# Designing a minibinder against a *Phocaeicola vulgatus* nucleotidyltransferase family protein

The target was a nucleotidyltransferase family protein from *Phocaeicola vulgatus*, possibly represented here by a single domain.

Target sequence: ELFSIRIQRTFQLVSTFNTVFLAFHAAQHYARGLALHHLCDWACLLNRYGLHIPEEVTDIRFRNMILAMTRLCNDYLGTSVPVYGGEGLAEEILREIIRPPYTMSVPAKNKWGILVYKTKRMLHTHRACNSVLRISLCKWVGNSILLHLRSPHTIFQTERK

The site was a largely helical surface, where the target's Leu13, Val14, Phe17, Phe21 and Phe24 formed a hydrophobic strip bordered by polar residues. Design began from an 88-residue helical minibinder.

Starting sequence: SGDPHLTPAMLVNTFRFLRRLVRLGEPDAVALIVDQFKDSKNPLMKKLVAAHKDFKASGYKDTDKFVAQLNDLISAAEAALAAEEAAN

Co-folded model of the target and the binder:
């Protein structure tokens, strides 16, 4: 009994880690060109552990990311994990994979066009991340300003390093 | 899996989670999580794997030493995170 309880607790702790680890990674990147391999990693997690949303994950937005990823795995990668919700975010994630609204390469040819495109992209990626992770717009904008103060020439670059 | 895209934020979260597990006295979970990264090419993960090897060799008794190593790894990952956020 004690041995079985200890094994189950260990399994739950590792499952909690992997659920949060992969969901956080996907949430950071889906509006920035989330590669299909993040969904494949999620499908592997589901096949190995099933879906175990830890009680400690209480943020509805972050839980919604977990549900959306699971829904996409069911729809496209052959998993069969029952989920309720996540439809809207799943559609957004799929759209970012197939037809992203903004690319890393900036299509504009003049300094004003580059600035406008980067600003719109920054706001889009902030909105996407905030829908999941509650990231402050002021901090997001502040980090972008700090980069350009260090490297002013990057404000008008068409590609991000 | 061999994920070449270990971001600084993922490193911070991983090292902080492991530190919590050590403080809770959960060495089996620590060992299983560290084992997932045994083939990682990330320099901080290589340091984690090496630090865990010494922790295991101590019979999981050198908790203060391992926590200190995790704190150093957290600091390094946080510095990398700050640099990444500045690049965006």
């Amino acid at each position: 009994e004690l041995f079985s309880i200890r094994i189950q607790r260990t399994f739950q702790l590792v499952s909690t880690f992997n659920t949060v680890f992969l969901a956080f990674h996907a949430a950071q990147h889906y509006a920035r060109g989330l590669a299909l391999h993040h969904l494949c990693d999620w499908a592997c997690l589901l096949n190995r552990y099933g879906l175990h949303i830890p009680e400690e994950v209480t943020d509805i937005r972050f839980r919604n990311m977990i549900l959306a990823m699971t829904r996409l795995c069911n729809d496209y990668l052959g998993t069969s994990v029952p989920v309720y919700g996540g439809e809207g975010l799943a559609e957004e994630i799929l759209r970012e994979i197939i037809r992203p609204p903004y690319t890393m390469s900036v299509p504009a040819k003049n300094k004003w066009g580059i600035l406008v495109y980067k600003t719109k992209r920054m706001l889009h990626t902030h909105r996407a991340c905030n829908s999941v992770l509650r990231i402050s717009l002021c901090k997001w904008v502040g980090n972008s300003i700090l980069l350009h103060l260090r490297s002013p020439h990057t404000i008008f670059q068409t590609e991000r390093k | 899996s061999g994920d070449p895209h270990l971001t600084p934020a993922m490193l911070v979260n991983t090292f902080r989670f492991l530190r919590r597990l050590v403080r809770l006295g959960e060495p089996d979970a620590v060992a299983l999580i560290v084992d997932q990264f045994k083939d990682s090419k990330n320099p901080l993960m290589k340091k984690l794997v090496a630090a865990h090897k010494d922790f295991k060799a101590s019979g999981y008794k050198d908790t203060d030493k391992f926590v200190a190593q995790l704190n150093d790894l957290i600091s390094a990952a946080e510095a990398a995170l700050a640099a990444e956020e500045a690049a965006n």

All structures and effects on binding were computed rather than measured, and may be mistaken. Each variant was made from, and compared with, the current lead, the best design up to that point.

## The hydrophobic strip and its ends

The first variant combined L6M and E26D. The binder's Leu6 had rested on target Phe21, while its Glu26 lay against target Leu13 and formed a salt bridge with Arg9. Predicted binding was weaker, and no reliable pose emerged. The shorter aspartate may have reached the arginine poorly, although neither mutation was tested alone.

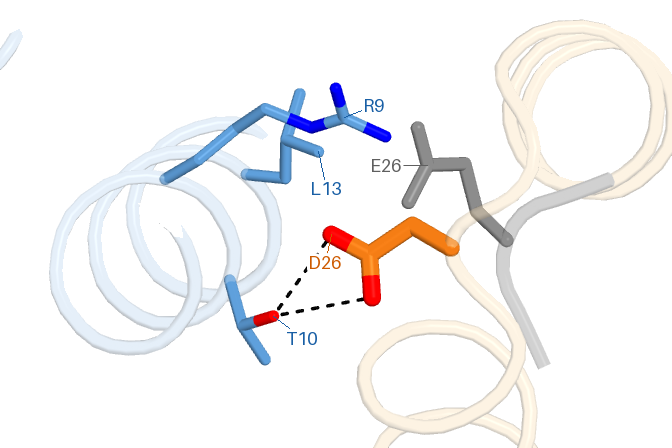
E26D beside target Arg9, Thr10 and Leu13, with the old side chain in gray, the new one in orange and target residues in blue. In every panel, a dashed line is a polar contact in that particular model; the description keeps to bonds found in a majority of the models.

P4M and F17Y altered a proline with no stable target contact and a binder phenylalanine lying against target Thr16 and Phe17. The modelled interface improved, and this variant became the current lead. In a shifted pose, Met4 covered target Phe21 and His25, while Tyr17 hydrogen-bonded to the backbone of target Leu13 and still met target Phe17. Tyrosine plausibly suited the position by adding a polar anchor to an aromatic ring, though Met4 may have shared the credit.

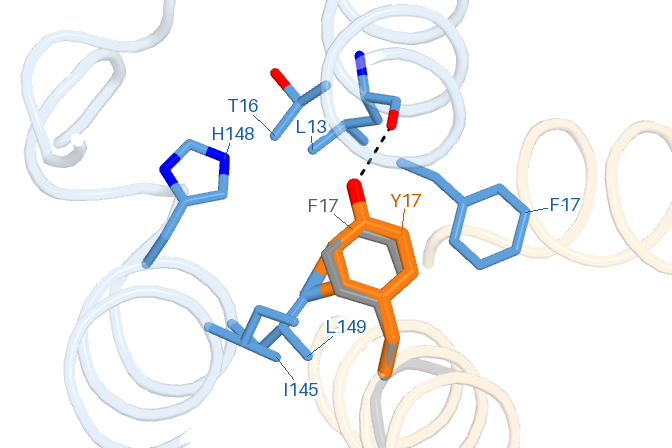
F17Y near target Leu13, Thr16 and Phe17, with the old binder laid onto the new pose.

Next came M4Q, R23L and E26M, which replaced the methionine on target Phe21 and His25, an arginine without steady contacts, and the partner of target Arg9. The variant ranked lower. Neither Gln4 nor Leu23 engaged the target, and Met26 kept the packing on Arg9 and Leu13 without the salt bridge. Lost hydrophobic cover, lost charge pairing or both could have been responsible.

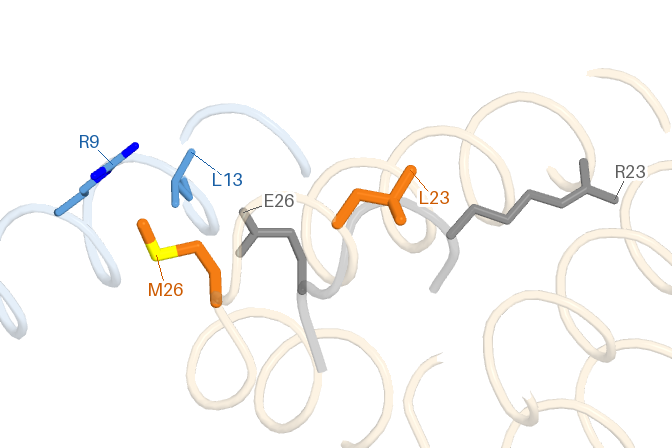
E26M and R23L, shown with target Arg9 and Leu13.

M4I, Y17L and A29L changed the same methionine, the hydrogen-bonding tyrosine and an alanine facing target Leu13. Together they were predicted to weaken binding greatly, and the binder could not be placed with confidence. Leucine cannot supply the tyrosine's hydrogen bond, and the larger residue at 29 may have crowded the interface.

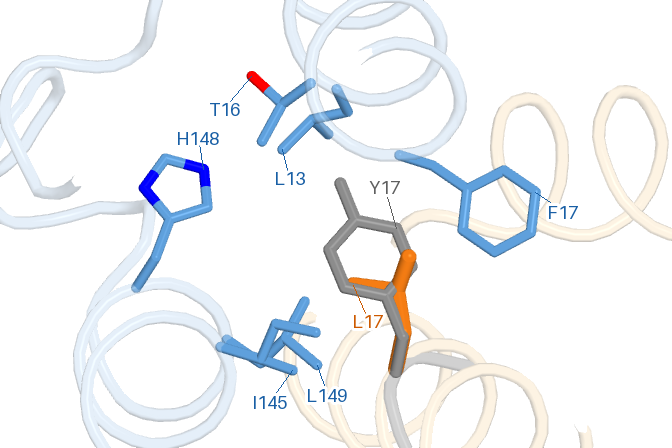
Y17L near target Leu13, Thr16 and Phe17, with the variant laid onto the earlier pose.

## The aromatic patch and neighbouring loops

Another variant carried H5Y, M10W and N13F. The binder's His5 and Asn13 had only grazed target His25 and Phe24, respectively, while Met10 contacted target Phe21, Phe24, His25 and Gln28. Predicted binding was much stronger, and all three mutations were carried forward.

The pose shifted, bringing Tyr5 against target Gln28, Trp140 and Asn143, and Trp10 against target Phe17, Phe21 and Phe24. The binder's Phe13 bridged target Phe17 and Val20 to Pro54, Glu56 and Val57 in an adjoining loop. The large rings probably buried more nonpolar surface, but their separate contributions were not resolved.

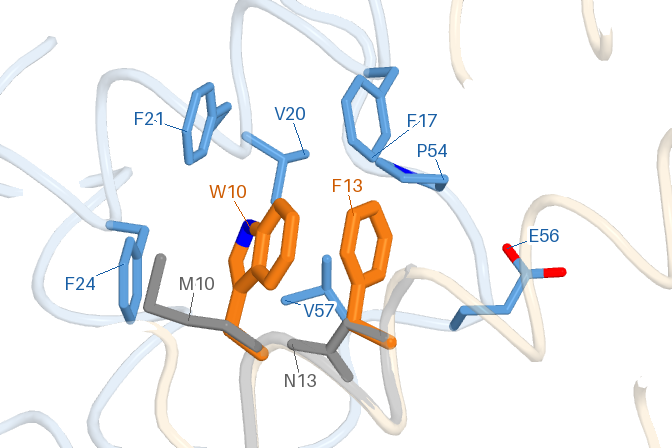
M10W and N13F among target Phe17, Val20, Phe21, Phe24, Pro54, Glu56 and Val57, with the old binder laid onto the new pose.

Y17I was paired with E26G. Besides its backbone hydrogen bond, Tyr17 now touched target Thr16, Phe17, Pro54 and Glu56, and Glu26 still paired with target Arg9. The modelled interface deteriorated sharply. Ile17 lay against target Leu13, Phe17 and Glu56 without a hydrogen bond, and Gly26 merely brushed target Thr10. Nonpolar packing apparently could not make up for the lost polar anchors.

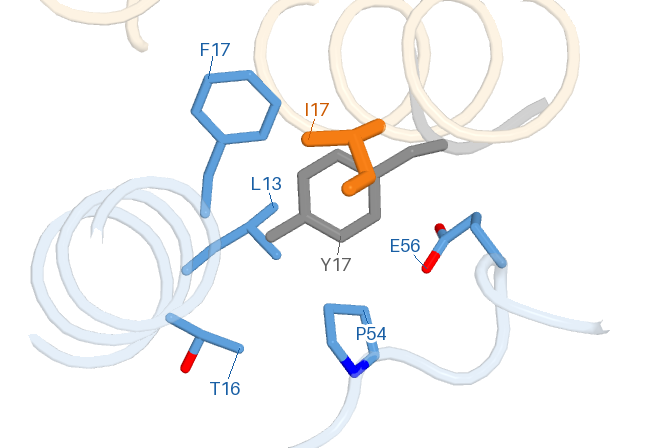
Y17I beside target Leu13, Thr16, Phe17, Pro54 and Glu56.

W10M and Q36M replaced the tryptophan on the target's phenylalanines and a glutamine hydrogen-bonded to target Asn18. Predicted binding was essentially unchanged, so the current lead stayed. Met10 retained target Phe21 and Phe24, while Met36 reached target Phe17, perhaps compensating for the smaller side chain at 10. Neither the tryptophan nor that hydrogen bond seemed indispensable.

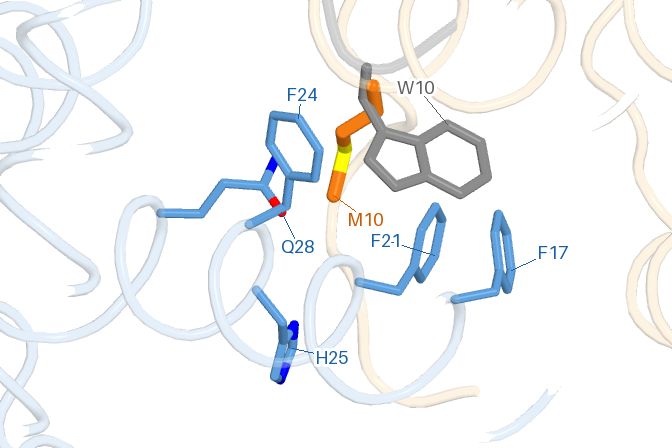
W10M facing target Phe17, Phe21, Phe24, His25 and Gln28.

## The rim and the second helix

L32R and A87E changed a leucine on target Val14 and an alanine just within reach of target Ser136. This variant ranked about level and was not kept. Arg32 met target Phe11 and Val14, probably through its aliphatic stem, and Glu87 hydrogen-bonded to Ser136. Such peripheral contacts may have offered little over contact with water.

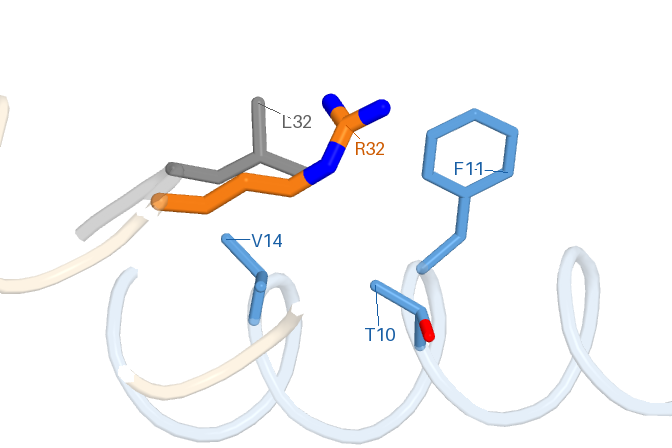
L32R beside target Thr10, Phe11 and Val14.

W10L and E26Y revisited the tryptophan on the aromatic patch and the glutamate at target Arg9. The result was expected to be a far weaker binder. Leu10 kept target Phe21 and Phe24, while Tyr26 lay against target Arg6, Arg9 and Leu13 with no salt bridge. The pose moved, and the binder's Tyr5 lost its backbone hydrogen bond to target Gln28. Since methionine at 10 had made similar contacts without a net penalty, position 26 was the likelier cause, although leucine's branched shape could also have mattered.

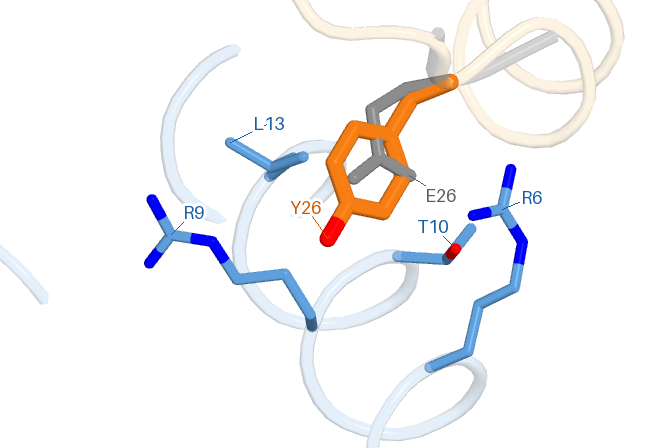
E26Y near target Arg6, Arg9, Thr10 and Leu13, with the old binder laid onto the new pose.

In the binder's last helix, E84D accompanied A87E. Glu84 had hydrogen-bonded to the side chain and backbone of target Ser136, which Ala87 scarcely reached. The modelled interface neither improved nor deteriorated, and the lead was retained. Asp84 formed a salt bridge with target Lys139 while Glu87 took over hydrogen bonding to Ser136, suggesting an even exchange.

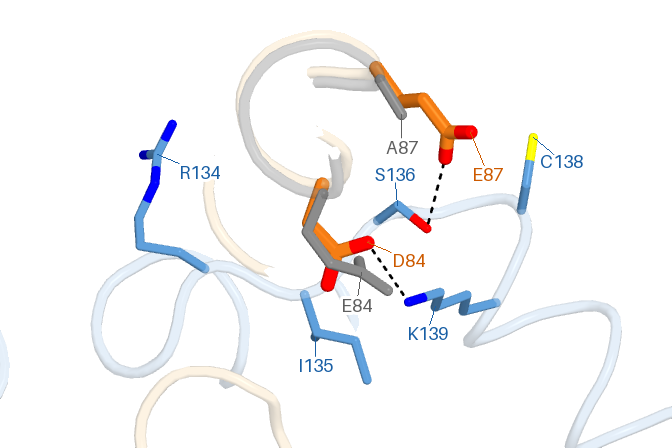
E84D and A87E beside target Arg134, Ile135, Ser136 and Lys139.

I33M and F37I affected the second helix, where Ile33 touched target Val14 and Phe17, and Phe37 touched target Phe17 and Phe21. The ranking hardly moved, and neither mutation was adopted. Met33 kept only Phe17, and Ile37 made no lasting contact. The contacts did not explain why these losses were tolerated.

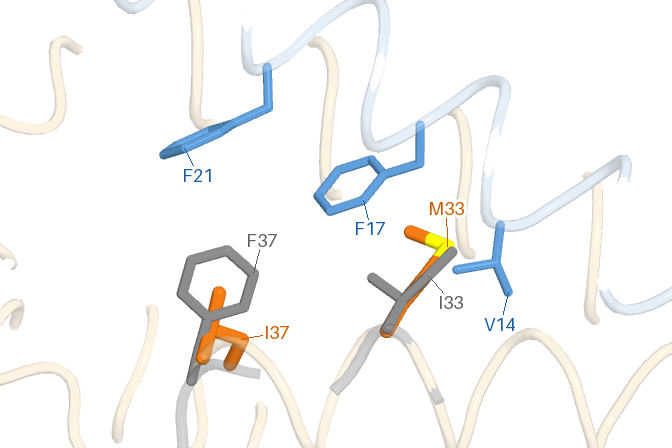
I33M and F37I opposite target Val14, Phe17 and Phe21.

## The acidic loop and the binder's termini

Y17R and R20V replaced the tyrosine bonded to the backbone of target Leu13 and an arginine forming salt bridges with target Glu55 and Glu56. Predicted binding was far weaker, with no dependable pose. The mutations probably put a charge on a largely nonpolar surface while removing one that complemented the acidic loop.

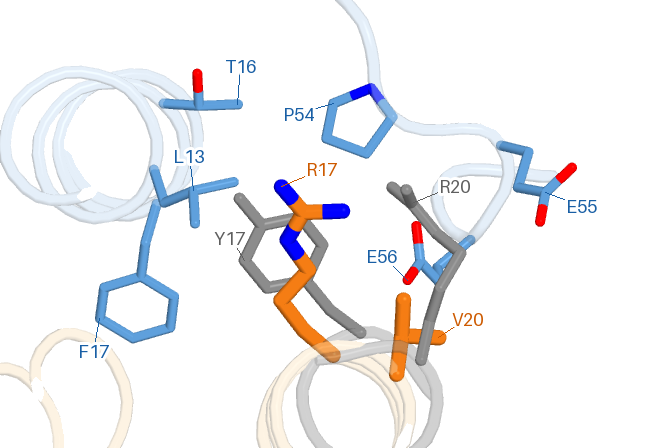
Y17R and R20V near target Leu13, Phe17, Pro54, Glu55 and Glu56.

T7S was combined with D72E. The binder's Thr7 had lain against target Phe24 and Ile135, whereas Asp72 had no steady partner. The pair was predicted to strengthen binding and gave a new lead. Ser7 hydrogen-bonded to the backbone of target Arg134, and the binder's Phe13 gained contact with target Phe24. Because Glu72 also made no steady contact, the likelier explanation was that the smaller serine let its loop settle against the target.

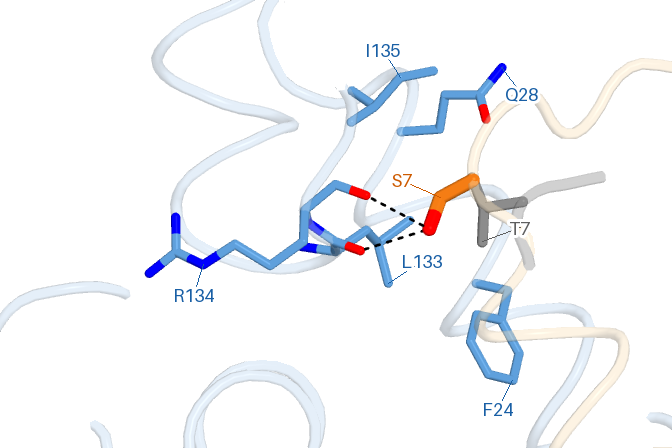
T7S among target Phe24, Gln28, Leu133, Arg134 and Ile135.

A further variant contained L6Q, S7F and T14R. Leu6 now lay against target Ile135, Trp140 and Asn143, its backbone hydrogen-bonded to target Gln28 and Lys139. Ser7 held the Arg134 backbone, and Thr14 touched target Phe17. This design was expected to be a weaker binder. Gln6 disengaged, Phe7 occupied a patch formed by target Gln28, Cys129, Leu133, Ile135 and Trp140, and Arg14 stayed on Phe17. The new ring apparently did not repay the loss of the leucine's packing and the loop's hydrogen bonds.

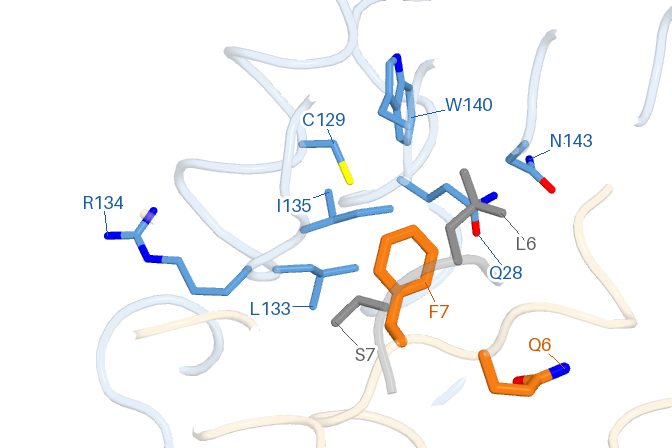
S7F and L6Q near target Gln28, Cys129, Leu133, Ile135, Trp140 and Asn143.

L81E and N88G replaced a leucine that skimmed target Arg134 and the terminal asparagine, which hydrogen-bonded to target Asn130. The variant ranked lower. Glu81 found no steady partner, and Gly88 only grazed Arg134. Loss of the terminal hydrogen bond may have contributed, as may placing a charge at a formerly hydrophobic position.

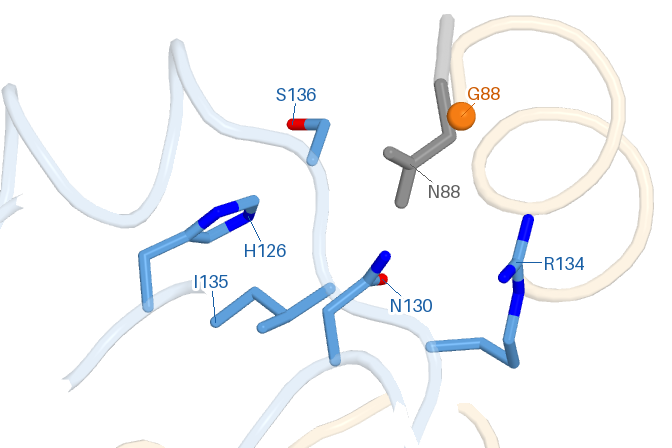
N88G near target Asn130, Arg134 and Ser136.

## The overall interface

The best design was the lead that arose from T7S and D72E, and it also carried P4M, H5Y, M10W, N13F and F17Y. It ranked far above the starting design, and its interface was predicted with confidence.

Final sequence: SGDMYLSPAWLVFTFRYLRRLVRLGEPDAVALIVDQFKDSKNPLMKKLVAAHKDFKASGYKDTDKFVAQLNELISAAEAALAAEEAAN

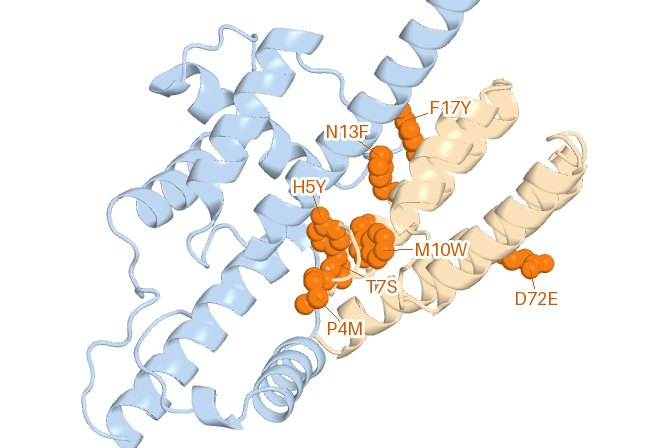
The final complex, with the target in pale blue, the binder in pale orange and side chains that differ from the start as orange spheres.

The predictions favored broad hydrophobic cover of target Phe17, Phe21 and Phe24, supplied by aromatic residues at binder positions 5 and 13 and tryptophan, or possibly methionine, at 10. Around this core they favored polar anchors: Tyr17 for the backbone of target Leu13, Glu26 for target Arg9, and Arg20 for target Glu55 and Glu56. Leu6 and a small hydroxyl-bearing residue at 7 suited the region around target Arg134, Ile135 and Trp140, and Asn88 appeared worth keeping for target Asn130. Positions 32, 33, 36, 37, 84 and 87 were more forgiving.

The changes to avoid, according to the models, were aliphatic or charged replacements for Tyr17, shortening or neutralizing Glu26, removing the charge at 20, and trading the Leu6–Ser7 pair for a polar residue and a bulky ring. Because every variant combined mutations, these preferences remained inferences about individual positions.